Tuning a minibinder against a four helix bundle protein

The surface covered by this 90-residue minibinder is a short loop, the helix ends on either side of it, and part of a helix near the end of the target chain. It offers a mix of aromatic, aliphatic and charged side chains, and belongs to a four helix bundle protein from Bacteroidota. Nothing here comes from a binding measurement: every structure and effect is predicted.

Target sequence: MTDQTRYKGFKDLQCWQEARILRQQITATAKKFPAEEKYLLQQQMIRAARSVTATIAEGYGRFTYADTRHFFIEARGSVAELLDHLTVAEDDQYLLSEQLTKLEVQCEKVFKLINGYISYLDNQRKGNMPANS

Starting binder: MSEREKLIKKAEKLVGQALSLFGNVPEMDKKNMEAIKILRKLNLSEEEKKEFTKRVKKPFEKAAKEIKEKYGYTVKAEQFDSLIDELLGR

Co-folded model of the target and the binder:
């Protein structure tokens, strides 16, 4: 029995793969916050992390350059939201310095990969435009 | 078939090709841009736009079904409106 069929969809995108790792790390970390944060910081961070992967998948499922680009910009905004949430966790001393740095580095990695995909789309759109003659 | 009708059908075919290229947005965009160039030159009447929209809907629904089957996610109905808006300049 073969349990591996490689998806050719959004799961092949490097930004999605790294966003999935980020989602797992954020979820595991946020669930360890004090009980009073369950419906505050914990919920906000998990929701934002899930939004990154979901919004990338949504953009991949669009049929136009403009729509796809819009959703990838939105996904990038969710990563920025996570970075802000991490400052709250830092202020309230919920994370060791090493834990915080690890999550920030992963956020920055995902942010960079999303930007790379947007730039790729923009460069390809330039190449699709006819030259003036 | 008139030259105008041939060009409208060519644009429809290009959109169908773009839809079959799901997951390769740059190549889809290339086909869509080619279709847009034709449609812009023709400056379709509102009646022609309605007929074009109707004809593109069937291949769009076919693509949406295949995407659901292959990837397990549901293409939203408003994505058709967004595609038509881009093609027809709405």

At the start, binder residues L19, F22, M28, F60, I67 and V75 gather around F63 in the target's loop. The binder's second helix lies against target Y65, L121, R125 and N128, while its fourth makes polar contacts with target R62, D67 and R125. Each mutant of the binder is built from the best design so far and compared with it, and only improvements are carried forward.

F22R+E86D is predicted to bind more weakly. In a binder loop, F22 rests on target G61 and F63, and arginine keeps only the glycine contact. On the fourth helix, the shorter aspartate gives up glutamate's hydrogen bond to target T64 and salt bridge to target R125. Either change could be responsible.

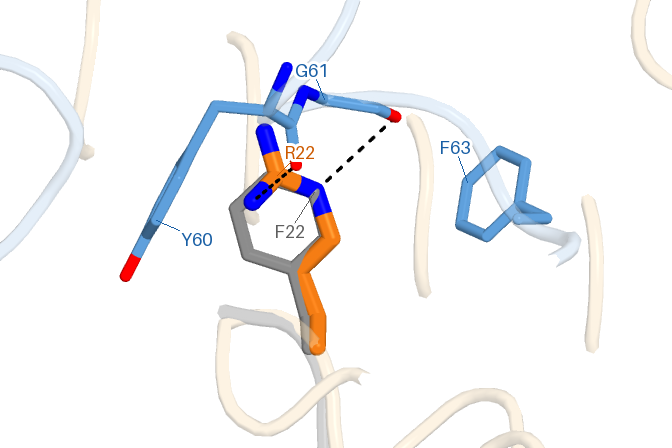
F22R beside target Y60, G61 and F63, with the old side chain in gray, the new one in orange and target residues in blue. The close-ups each come from a single predicted structure, whose polar contacts are dashed; the text counts only contacts that most of the models share.

With V15I+Q79M, predicted binding is essentially unchanged. Binder position 15 has no lasting contact either way. Methionine at 79 trades a hydrogen bond to the backbone of target G61 for packing against target F63, and the two effects may cancel.

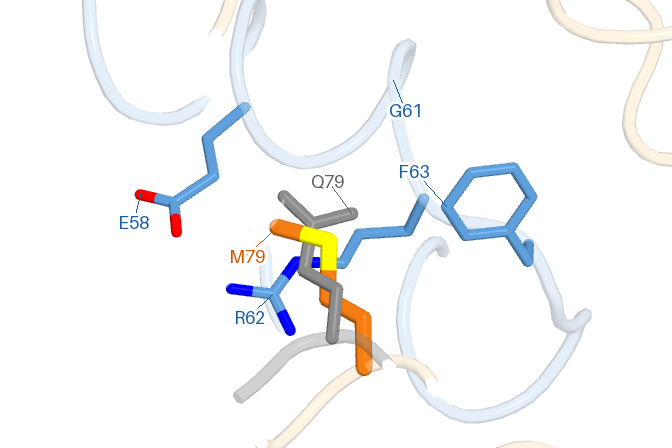
Q79M near target E58, G61, R62 and F63.

M33W+S82N gives a predicted loss. Tryptophan still lies against target R125, and asparagine still hydrogen bonds to target D67. However, binder P26 loses its hold on target L121, Q124 and N128, suggesting that the larger side chains disturb how the second helix sits.

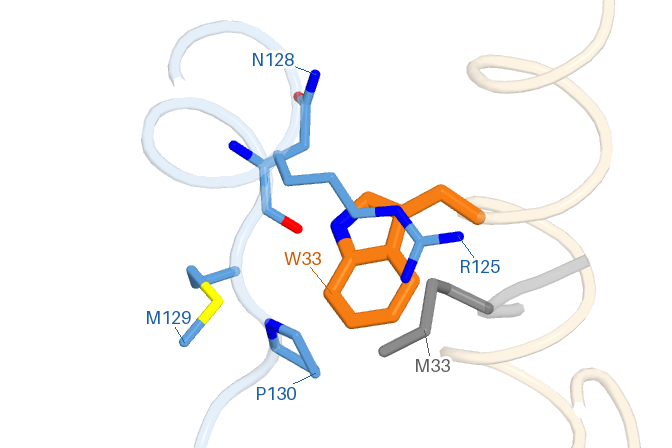
M33W with target R125, N128 and P130.

K10E+M28L makes little difference to predicted binding. Binder position 10 has no steady part in the interface, and leucine at 28 meets target F63 as methionine does, so either hydrophobic side chain seems to serve.

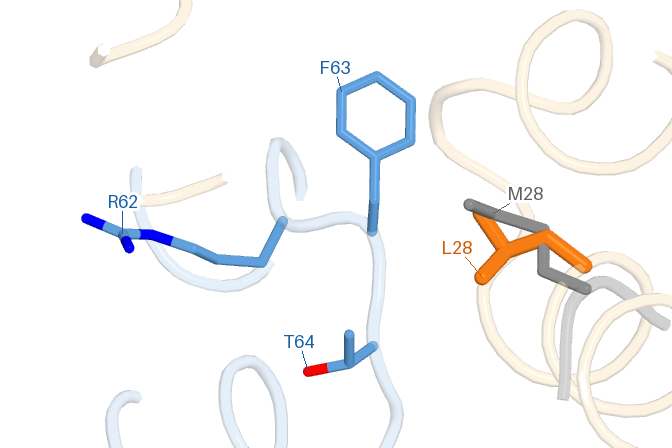
M28L next to target R62, F63 and T64.

For L19V+D29L, predicted binding is reduced. Valine still reaches target F63, but leucine cannot reproduce the salt bridge to target R125 or the hydrogen bond to target N128 that D29 makes from the binder's second helix. It settles against target T64 and Y65, and the binder shifts. The lost polar pairing is a plausible cause.

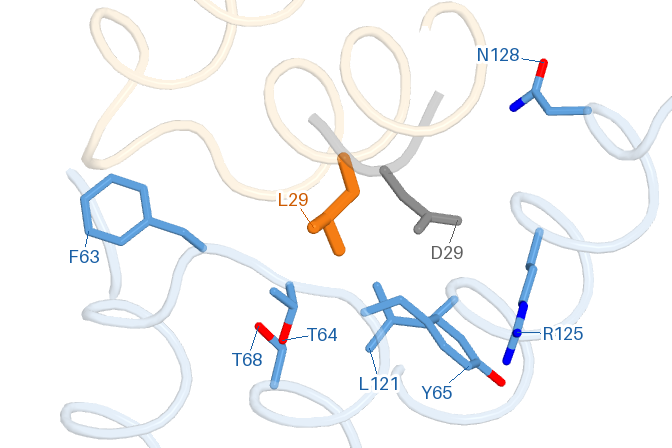
D29L among target T64, Y65, R125 and N128.

V25M+I36V is predicted to bind more tightly. Early in the second helix, methionine keeps valine's contacts with target Y65, T68 and L121 and extends to target F63 and T64. A long, flexible side chain may better fill this space between loop and helices. Binder position 36 makes no stable contact before or after, though an indirect effect is possible. Both mutations are kept.

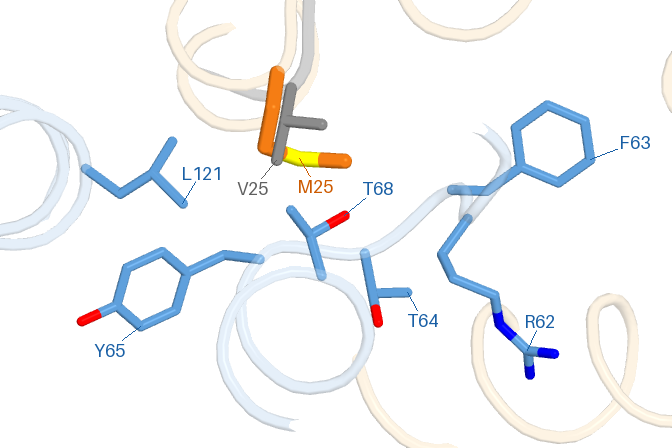
V25M with target F63, T64, Y65, T68 and L121.

D29G+Y71N brings a predicted loss. Glycine removes the links to target R125 and N128, asparagine at 71 meets target Y7, and the binder moves, drawing its M25 away from target F63 and T64. Both replacements of D29 come with a shift, which suggests that this aspartate helps position the binder.

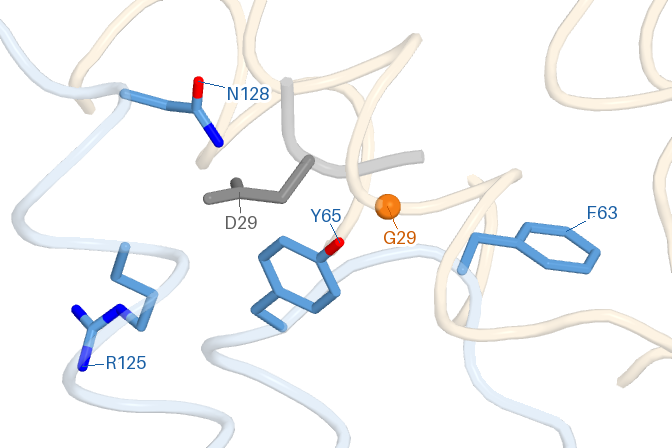
D29G near target F63, Y65, R125 and N128.

M25F+K70L causes a large predicted loss. Phenylalanine retains methionine's partners and adds target Y60, but neighbouring binder P26 loses target Q124 and N128, and binder D29 leaves target Y65. Neither residue at 70 holds a contact. The rigid ring may gain its own packing at its neighbours' expense.

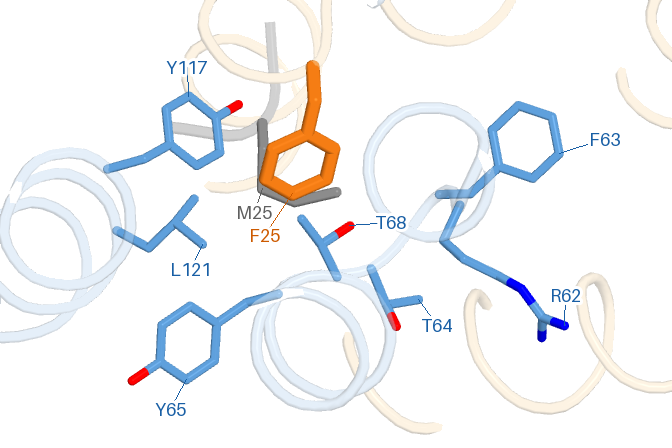
M25F among target F63, Y65, T68 and L121.

M25Y+S82V is predicted to bind far more weakly. Tyrosine hydrogen bonds to the backbone of target Y65 but loses target F63 and T68, and binder P26 and D29 again shed contacts. Valine at 82 touches target T64 and D67 but cannot make serine's hydrogen bond to the latter. Both crowding and lost polarity may contribute.

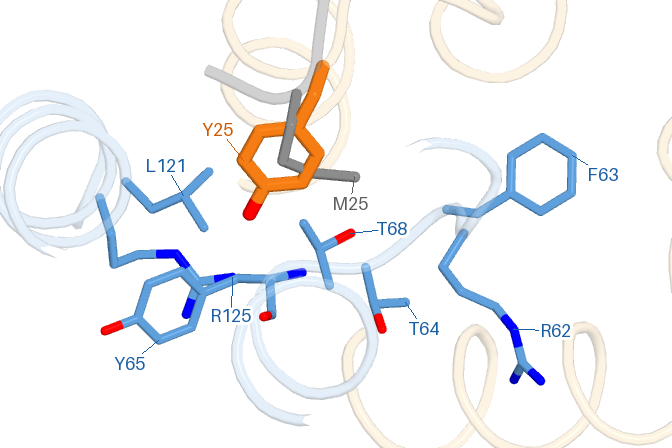
M25Y with target F63, T64, Y65, T68 and L121.

F60M+V75P gives a predicted gain. Methionine in the third helix gives up the contact with target F63, while proline in the following loop preserves it. Binder Q79 and F80 now close against that ring, and binder N32 hydrogen bonds to the same residue's backbone, as it does in the starting design. The pocket appears to repack, though neither mutation can be credited alone. Both are carried forward.

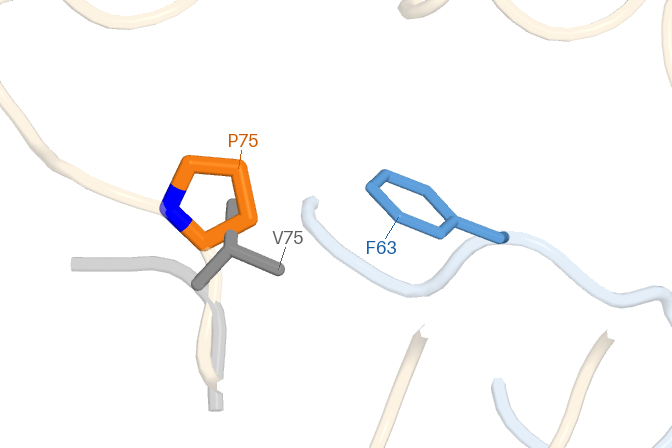
V75P beside target F63.

Predicted binding is reduced with F22P+K41E. Proline loses the aromatic ring's packing against target G61 and F63, while binder position 41 has no steady partner. Together with the arginine mutant, this suggests that the ring at 22 is useful.

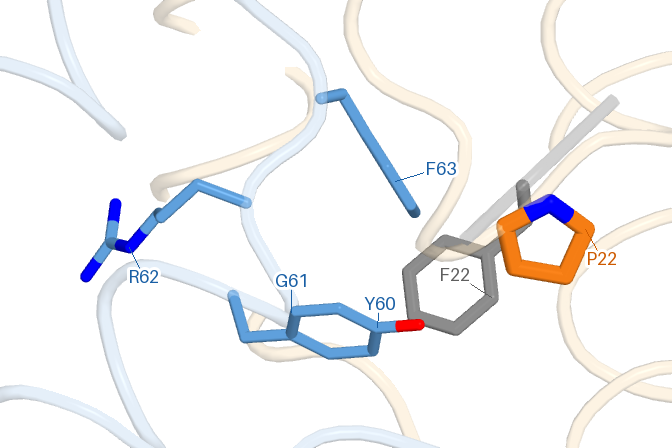
F22P near target Y60, G61, R62 and F63.

L19H+F80V produces a large predicted loss. Neither the more polar histidine nor the smaller valine stays in contact with target F63, and binder N32 and L83 lose their contacts with it too. The likely explanation is that the hydrophobic pocket opens up.

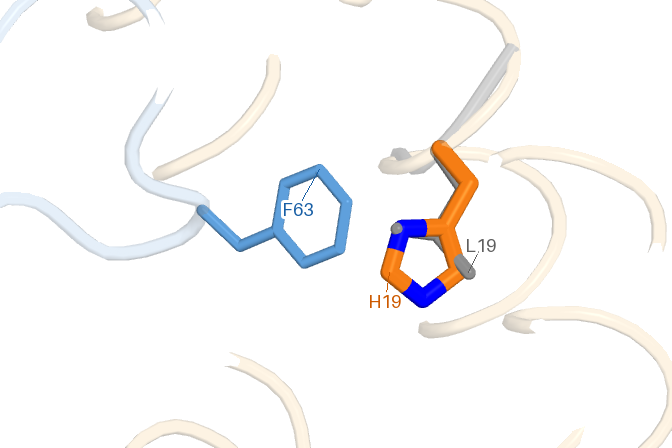
L19H beside target F63.

M25V+M28L is predicted to bind more weakly. Valine reaches only target T68 and L121, giving up target F63, T64 and Y65, while leucine keeps its contact with target F63. Since the earlier mutant containing M28L is about neutral, shortening residue 25 is the more probable cause.

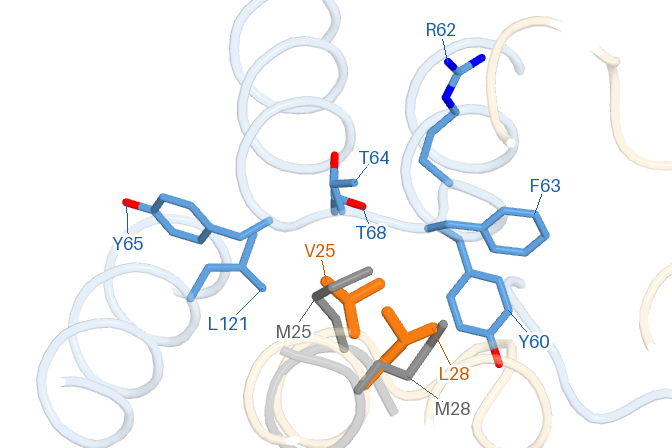
M25V and M28L with target F63, T64, Y65, T68 and L121.

P26H+F80Y results in a predicted loss. Histidine gains a hydrogen bond to target Q124 but lacks proline's packing against target Y120 and L121, and binder M25 slips off target T68. Tyrosine at 80 still meets target F63, although its hydroxyl may be a poor match for nonpolar surroundings.

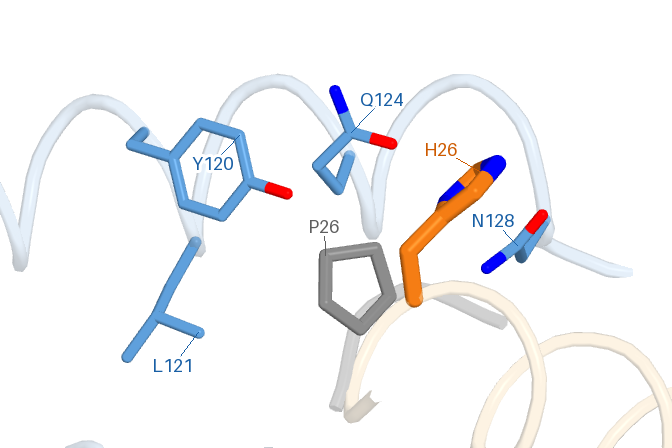
P26H near target Y120, L121, Q124 and N128.

K37S+K41R leaves predicted binding about the same. Serine drops lysine's contact with target P130, binder position 41 still has no lasting contact, and binder D29 loses its hydrogen bond to target N128. Those contacts seem dispensable, hinting that the salt bridge is the aspartate's more valuable role.

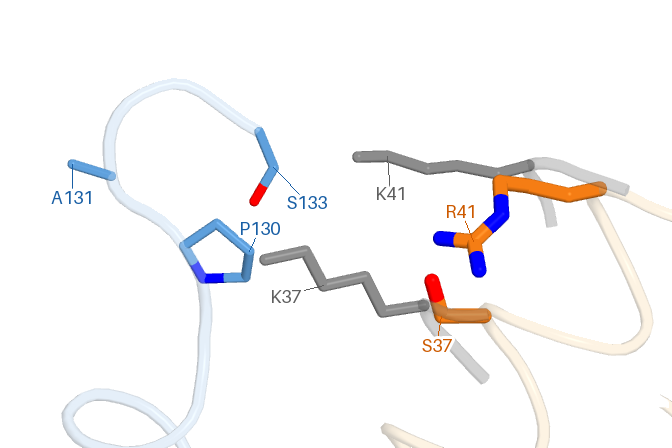
K37S and K41R with target P130, A131 and S133.

With M25R+K70F, predicted binding is sharply reduced. The binder cannot be placed reliably on the target, so contacts offer no explanation. One possibility is that arginine's charge is poorly tolerated in the largely nonpolar site that methionine occupies.

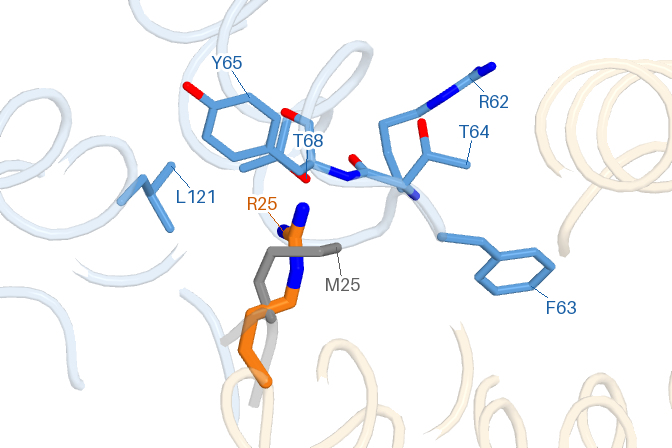
M25R laid onto the earlier design's pose, near target F63, Y65, T68 and L121.

K41R+K70L has no appreciable effect on predicted binding. Neither new side chain engages the target steadily, and the lysine at 70 only grazes target T5. This tolerance points to phenylalanine as the source of the large predicted loss with M25F+K70L.

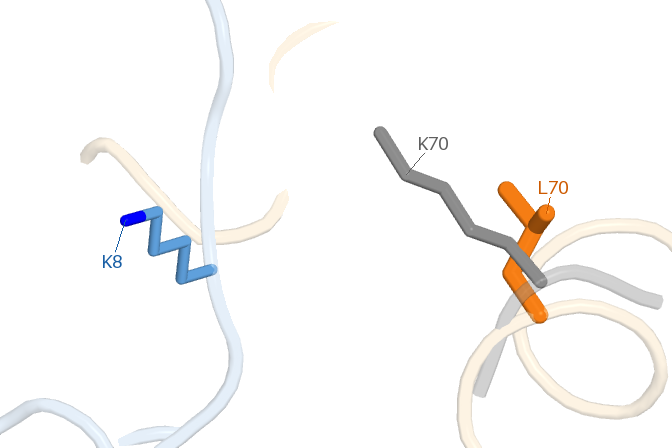
K70L with target K8.

The best design overall carries V25M+I36V+F60M+V75P. It is predicted to bind far more tightly than the starting design, and its interface is modelled with confidence.

Final binder: MSEREKLIKKAEKLVGQALSLFGNMPEMDKKNMEAVKILRKLNLSEEEKKEFTKRVKKPMEKAAKEIKEKYGYTPKAEQFDSLIDELLGR

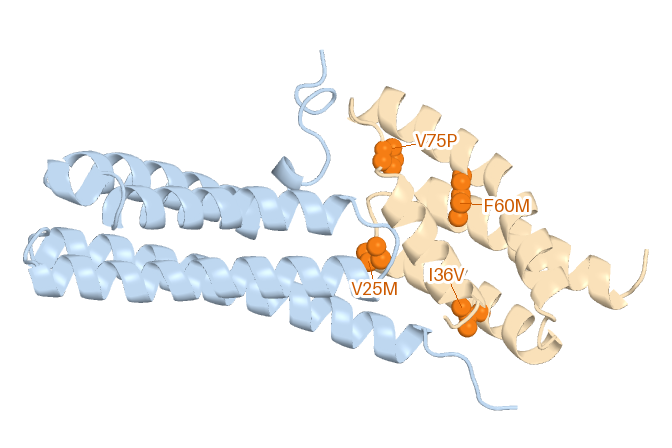
The final complex, with the target in pale blue, the binder in pale orange and side chains that differ from the start as orange spheres.

Against this target, the predictions favor a close hydrophobic pocket around target F63, lined by binder L19, F22, M28, I67, P75, F80 and L83, with M60 accompanying P75. Leucine appears acceptable at 28. They also favor a flexible methionine at binder position 25, spanning from the target's loop to its L121, with P26 alongside to cover target Y120 and L121.

Around that core, the favored design pairs acidic binder D29 and E86 with target R125, binder E78 with target R62, and the small polar S82 with target D67. Binder positions 10, 15, 37, 41 and 70 tolerate at least some change. The predictions argue against aromatic, charged or shorter side chains at 25, against replacing F22, P26 or D29, and against making the pocket around target F63 more polar or shrinking its lining at 80.